# Reshaping an antibody Fv against an AP2 domain-containing protein

The starting design is an antibody Fv that sits across a strand and a neighbouring helix of an AP2 domain-containing protein from Hylemonella gracilis. The structures are predictions, and every verdict on binding is computed from them rather than measured.

Target: MNIHLENAFPVGKYLVSPLTRQTESGRYTAHVSIRSGRGQATHDRVLGFFPEFGTRESALQYAAVEGQRWLSQRHCNA

Starting design: VH: EVKLVESGGDLVKPGGSLKLSCAASGFTFSDYHMSWVRQTPDKRLEWVATILRDGSGSYYPDSVKGRFTISRDNAKNTLYLQIDSLKSEDTAIYFCARVEGSGYFDYWGQGTSVTVSS VL: DIVMTQSPATLSVTPGDRVSLSCRASQTISDNLHWYQQKSHESPRLLIKFADELESGIPSRFSGSGSGSDFTLSINSVEPEDVGVYYCQNRYSSSYTFGGGTKLEIK

A model of the two together, with the target as the first chain:
Amino acid sequence: MNIHLENAFPVGKYLVSPLTRQTESGRYTAHVSIRSGRGQATHDRVLGFFPEFGTRESALQYAAVEGQRWLSQRHCNA
Amino acid sequence: EVKLVESGGDLVKPGGSLKLSCAASGFTFSDYHMSWVRQTPDKRLEWVATILRDGSGSYYPDSVKGRFTISRDNAKNTLYLQIDSLKSEDTAIYFCARVEGSGYFDYWGQGTSVTVSS
Amino acid sequence: DIVMTQSPATLSVTPGDRVSLSCRASQTISDNLHWYQQKSHESPRLLIKFADELESGIPSRFSGSGSGSDFTLSINSVEPEDVGVYYCQNRYSSSYTFGGGTKLEIK
């Protein structure tokens, strides 16, 4: 599994980390890790998304946007 | 006050077609992926279709692929399910469901009943 | 596809009992397991998301636990209004899969 965490960014108290993996067909999956808490009291949640992409960059960009949207819909960052 | 109201269920013969509708209110419809989930007479739940919030992708299990078409009209806040080539195993209550986090259904409608009988 | 197996199929209890309902996934799914309650003549209602996160408005007598492939829904003191069918659910890739349900009934 080729997971890249280089584009992690904060949204309020959350750390949002887009993730991708190349499939056997050569396409790229889109996932996002959403980590809450700091130091020793952290929780990590991984959301997977429906689309697959032709490039790593488009998968990561999609995951970033969808991660932010998900946090926004929960009236986020509280 | 999220509301999802399905309609269009009916008694139909095998080989027939039917179009279900789901009217959404109380939330920004275009922000959410939407799904259809059916409940067969034995009370099992089966996912049958999902459409992305902007309509750019639709997904189905193999059991209905090619016969079911999910669509949405974001201007009318309405979700649709076109069901063609109906089979007896399509007999079920069809629920409209709002997708949260791409992984689960946080609001469900009351369902519309489809019966396929000779 | 992932198979979700629920047990027991039916659970008959007395009000006040502590009960546990089992859901097993055919492969590891981390905490991507969600629970629904369906009362007679109603639609399903989300109870618990991500194995242990209680949905807003759900009574605190409900709780969830587990990770990987084995998950449990617990009711620490069953009330008569808890009668219904409980389903677990996962999404993997582009598919949603439900367990077969556990019917909770009062003796």
């Amino acid at each position: 599994m080729n997971i890249h965490l280089e584009n992690a960014f904060p949204v309020g108290k959350y750390l949002v980390s887009p993730l991708t993996r190349q499939t056997e067909s050569g396409r790229y999956t889109a996932h996002v890790s959403i980590r809450s808490g700091r130091g020793q009291a952290t929780h990590d949640r991984v959301l997977g998304f429906f689309p697959e992409f032709g490039t790593r960059e488009s998968a990561l960009q999609y995951a970033a946007v969808e991660g932010q949207r998900w946090l926004s819909q929960r009236h986020c960052n509280a | 006050e999220v509301k999802l109201v399905e309609s269009g269920g009916d008694l139909v013969k095998p080989g027939g077609s039917l179009k279900l509708s789901c009217a959404a209110s109380g939330f920004t419809f275009s922000d959410y992926h939407m799904s259809w989930v059916r409940q067969t007479p034995d009370k099992r739940l089966e996912w049958v279709a999902t459409i992305l919030r902007d309509g750019s992708g639709s997904y189905y299990p193999d059991s209905v692929k090619g016969r079911f078409t999910i669509s949405r009209d974001n201007a009318k806040n309405t979700l649709y399910l076109q069901i063609d080539s109906l089979k007896s195993e399509d007999t079920a209550i069809y629920f409209c469901a709002r997708v949260e986090g791409s992984g689960y259904f946080d609001y469900w409608g009351q369902g519309t009943s489809v019966t396929v009988s000779s | 596809d992932i198979v979700m197996t629920q047990s027991p199929a039916t659970l008959s209890v007395t009000p006040g009992d502590r009960v546990s309902l089992s859901c097993r996934a055919s492969q590891t799914i981390s905490d991507n397991l969600h629970w629904y309650q369906q009362k007679s003549h109603e639609s399903p209602r989300l109870l618990i998301k991500f194995a242990d996160e209680l949905e807003s408005g759900i009574p605190s007598r409900f709780s969830g636990s587990g990770s990987g492939s084995d998950f449990t829904l617990s009711i620490n003191s069953v009330e008569p209004e808890d009668v219904g069918v409980y389903y677990c659910q996962n999404r993997y890739s582009s598919s949603y899969t439900f367990g077969g349900g556990t019917k909770l009934e009062i003796k």

Numbering runs sequentially along each chain. Binder residues carry VH or VL, and unprefixed residues are the target's.

VH T50, VH L52, VH Y59, VL R91, VL S94 and VL Y96 surround F50, just beyond the strand. On the helix, VH D31 pairs with R69 and VH R53 with E66. VL F50 lies against R45, L47 and W70, while VL D31 and VL E53 form salt bridges to R45. Each step modifies the parent, the best design up to that point.

## VH S102T and VH G103T

In CDR-H3, VH S102 rests against F49, and VH G103 has no steady contact. The double swap ranks higher and becomes the parent. VH T102 adds a hydrogen bond to the G48 backbone and VH T103 grazes L47, though VL R91 loses F49. A closer fit along the strand may explain the gain, but neither swap is isolated.

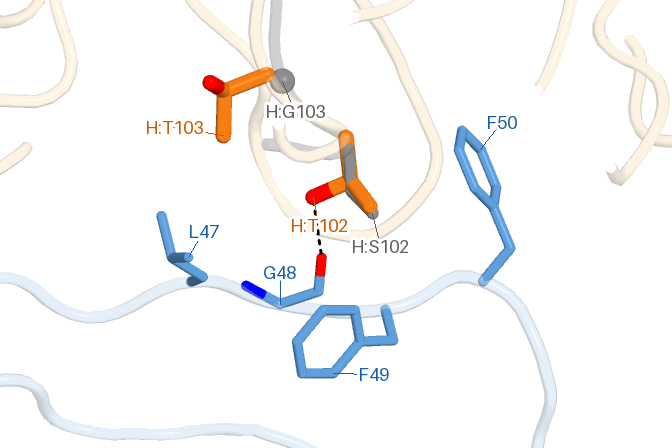
VH S102T and VH G103T beside L47, G48, F49 and F50, with old side chains gray, new ones orange and target residues blue. In every panel, a dashed line is a polar contact in that particular model; the text goes by what most predictions agree on, which may be fewer bonds.

## VH R53Y and VL E53D

VH R53 pairs with E66 but lies against the like-charged R69; VL E53 bridges to R45 and R74. Predicted binding is unchanged, so the parent stays. The tyrosine hydrogen-bonds to E66, and the shorter aspartate keeps only R45, with VH E100 picking up R74. These trades may simply cancel.

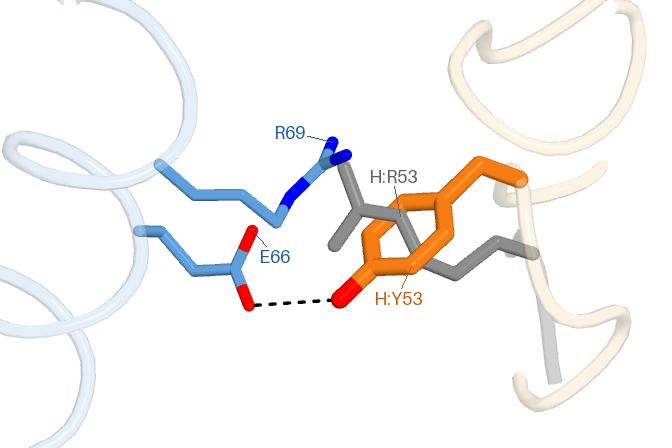
VH R53Y with E66 and R69.

## VH T102S and VL S94L

VH T102 contacts G48 and F49, and VL S94 now only brushes F50. This pair ranks level with the parent and is dropped. Leucine settles against F50 while serine loses the G48 hydrogen bond, so a gain could be masking a loss.

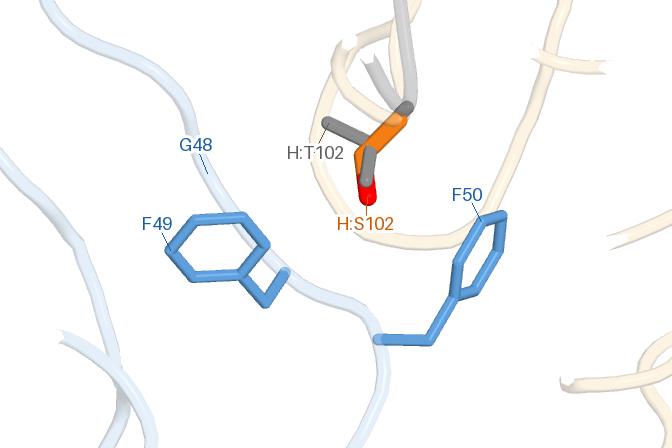
VH T102S with G48, F49 and F50.

## VL Y96N

VL Y96 lies against F50. Shrinking it to asparagine has no clear predicted effect, and tyrosine stays. The new side chain makes no steady contact, while VH Y59 gains P51. This ring appears dispensable.

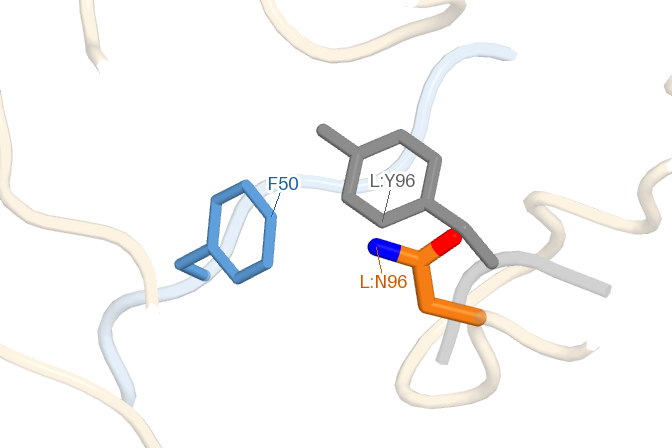
VL Y96N with F50.

## VH T103Y and VL D31Y

VH T103 skims L47, and VL D31 pairs with R45. With both as tyrosine, the design is predicted to bind far worse and is discarded. The model cannot place it reliably, so contacts offer no explanation. Crowding by either ring is only a guess.

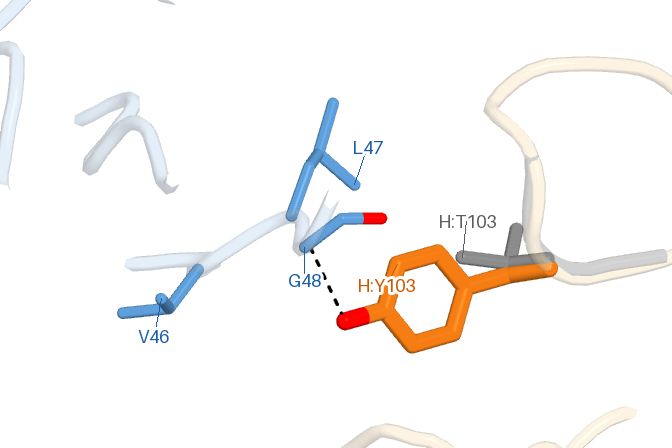
VH T103Y with V46, L47 and G48.

## VH E100M and VL D31R

VH E100 makes glancing contact with W70 and Q73; VL D31 still holds R45. The predicted effect is positive, and both swaps carry forward. Methionine lies along Q73 and R74, arginine gives up the salt bridge and meets H43, and VH Y104 now hydrogen-bonds to W70. A flexible nonpolar chain plausibly suits this end of the helix, although the swaps share the credit.

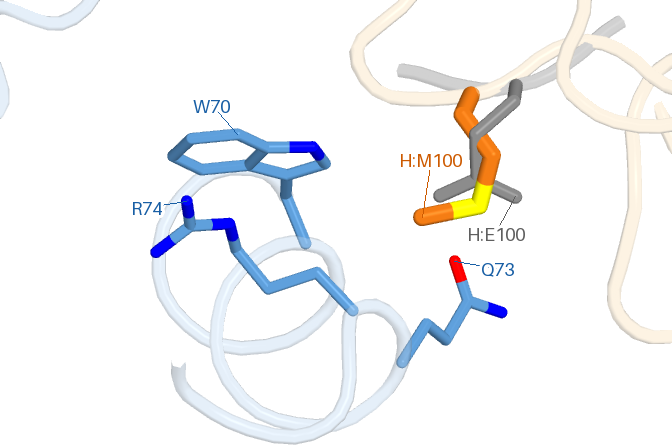
VH E100M with W70, Q73 and R74.

## VH G101P and VL R91K

VH G101 lightly contacts L47 and W70, while VL R91 bonds to the G48 backbone and leans on F50. The ranking holds steady and neither swap is kept. Proline fits against L47 and W70, and lysine reproduces those arginine contacts, suggesting that either long cation can serve.

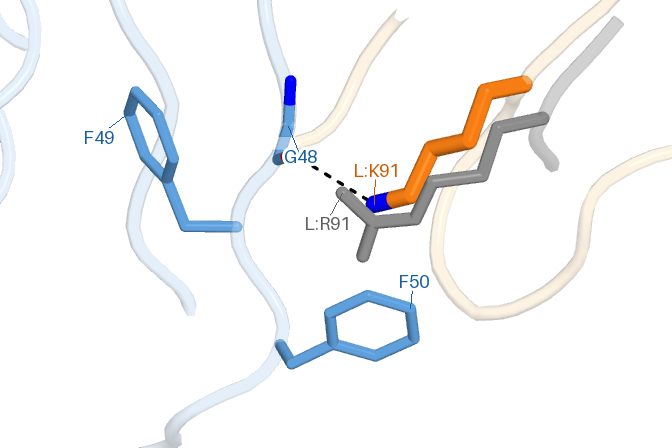
VL R91K with G48, F49 and F50.

## VH T102S

VH T102, touching G48 and F49, now reverts to serine on its own. The design ranks higher and takes over as parent. Serine keeps both contacts this time. VH H33 gains a hydrogen bond to E66 and VH T103 closes on L47, while the link from VL E53 to R74 and some packing around F50 are lost. Removing the methyl may let the loop seat better in this background.

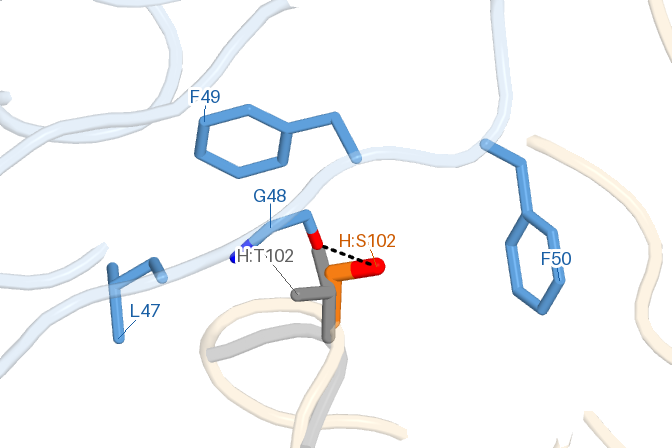
VH T102S with L47, G48, F49 and F50.

## VH Y59L

VH Y59, in CDR-H2, sits against F50. Leucine here ranks far lower, so tyrosine remains. Leucine still reaches F50, but VH W47 and VH T50 lose it, and VH H33 releases E66. Although other residues move in, the flat ring seems to organize this pocket in a way leucine cannot.

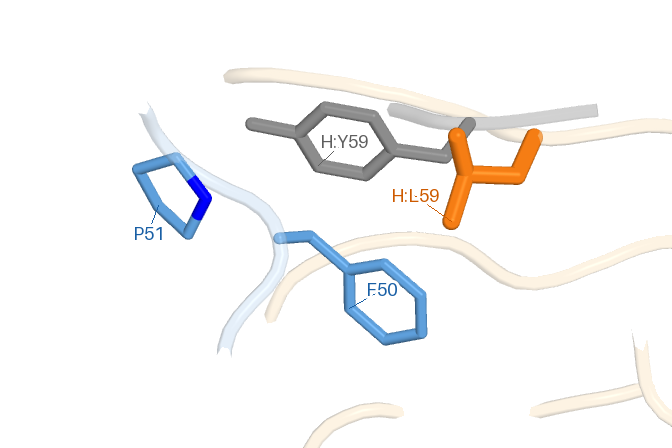
VH Y59L with F50 and P51.

## VL R31D and VL Y92E

VL R31 now just grazes H43 and D44, and VL Y92 has no steady contact. The predicted effect is neutral, leaving the parent in place. Aspartate restores the R45 salt bridge, and glutamate finds no partner. That hints that the methionine drove the earlier gain from VH E100M and VL D31R, though the second swap here clouds the comparison.

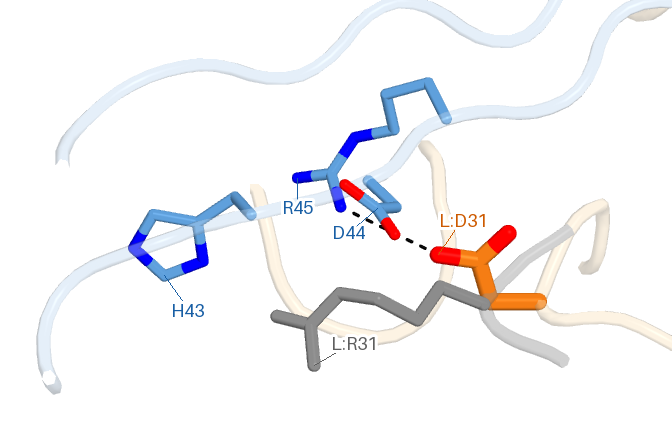
VL R31D with H43, D44 and R45.

## VH D31W and VH G101E

VH D31 pairs with R69 and makes a backbone hydrogen bond to Q73. VH G101 lies lightly over L47 to F49 and W70. Predicted binding falls sharply, and the pair is rejected. Glutamate reaches R45, L47 and W70, but tryptophan only skims the helix, and the Fv shifts, losing other contacts with E66, W70 and Q73. Either larger side chain could be displacing it.

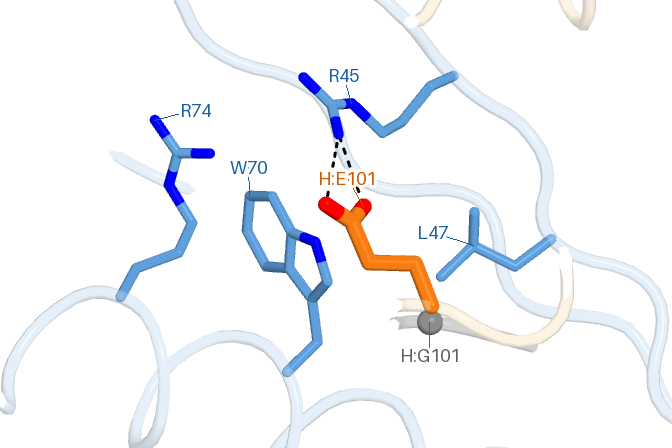
VH G101E with R45, L47, W70 and R74.

## VH S102M

VH S102 bonds to the G48 backbone and touches F49. Methionine ranks about the same and is not adopted. It spreads over F49, F50, P51 and Y62 but forfeits the hydrogen bond, probably an even exchange.

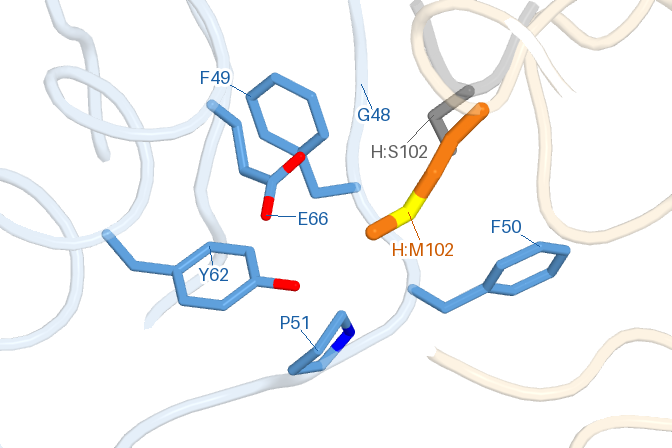
VH S102M with G48, F49, F50, P51, Y62 and E66.

## VH Y59Q

The VH Y59 ring against F50 is next exchanged for an amide. The predicted effect is strongly negative, and the parent stands. Like leucine, glutamine touches F50 while VH W47 loses it. Since both polar and aliphatic replacements fare badly, the ring's shape is the likely requirement.

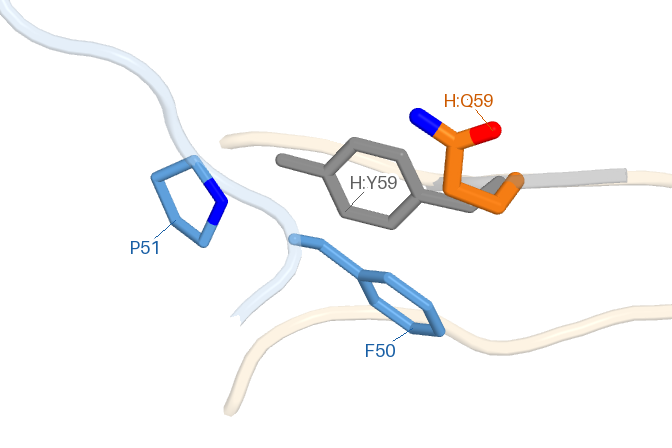
VH Y59Q with F50 and P51.

## VH D31Q and VH L52E

VH D31 holds R69 and Q73, and VH L52 now sits loosely by P51 and Y62. The pair ranks alongside the parent and is set aside. Glutamine keeps the backbone bond to Q73 without the salt bridge, and glutamate hydrogen-bonds to Y62. The R69 bridge thus looks either expendable or compensated.

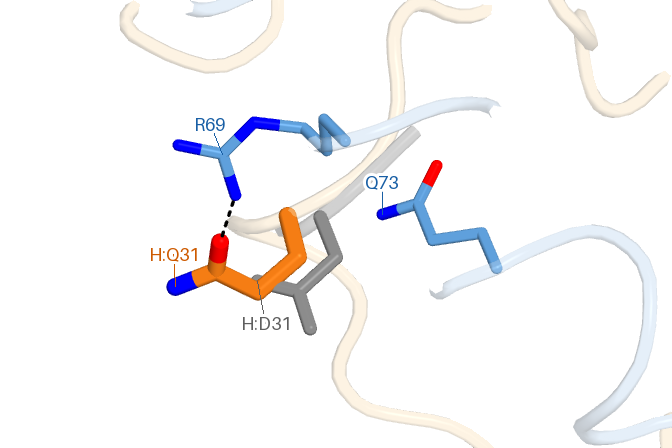
VH D31Q with R69 and Q73.

## VL N32S

VL N32 hydrogen-bonds to the V46 backbone. Serine is predicted to bind about as well, and asparagine stays. The bond survives, so either small polar side chain apparently suffices.

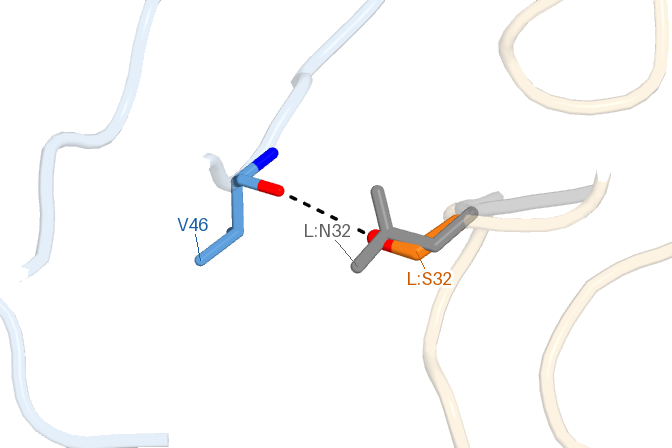
VL N32S with V46.

## The final design

The best design is the one produced by the lone VH T102S step. It differs from the start by VH E100M, VH G103T and VL D31R, ranks far higher, and has a confidently modelled interface.

Final design: VH: EVKLVESGGDLVKPGGSLKLSCAASGFTFSDYHMSWVRQTPDKRLEWVATILRDGSGSYYPDSVKGRFTISRDNAKNTLYLQIDSLKSEDTAIYFCARVMGSTYFDYWGQGTSVTVSS VL: DIVMTQSPATLSVTPGDRVSLSCRASQTISRNLHWYQQKSHESPRLLIKFADELESGIPSRFSGSGSGSDFTLSINSVEPEDVGVYYCQNRYSSSYTFGGGTKLEIK

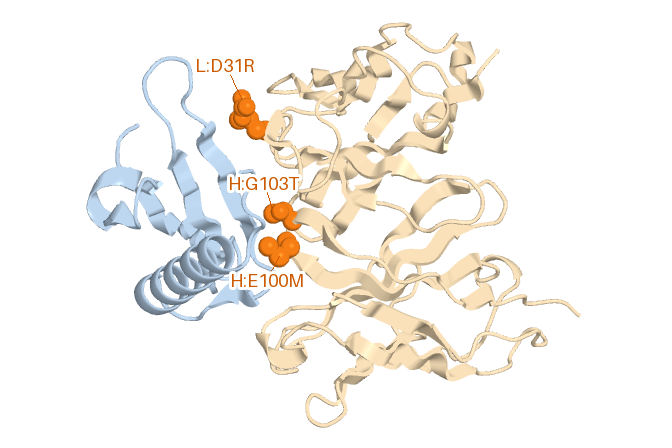
The final complex, with the target pale blue, the binder pale orange and side chains that differ from the start as orange spheres.

## What this target wants

The predictions favor an enclosure around F50 with tyrosine at VH 59, supported by VH W47 and VH T50. Along the strand, they favor hydrogen bonds to the backbone: serine at VH 102 and a long cation at VL 91 for G48, and a small polar residue at VL 32 for V46. Threonine at VH 103 and VL F50 cover L47. On the helix, the favored design lays methionine at VH 100 across W70, Q73 and R74, with VH H33 and VH R53 engaging E66.

Individual salt bridges look negotiable, and extra contacts alone do not ensure better predicted binding. Avoid leucine or glutamine at VH 59. Also avoid tyrosines at VH 103 and VL 31 together, or tryptophan at VH 31 with glutamate at VH 101, although the harmful member of each pair is unresolved.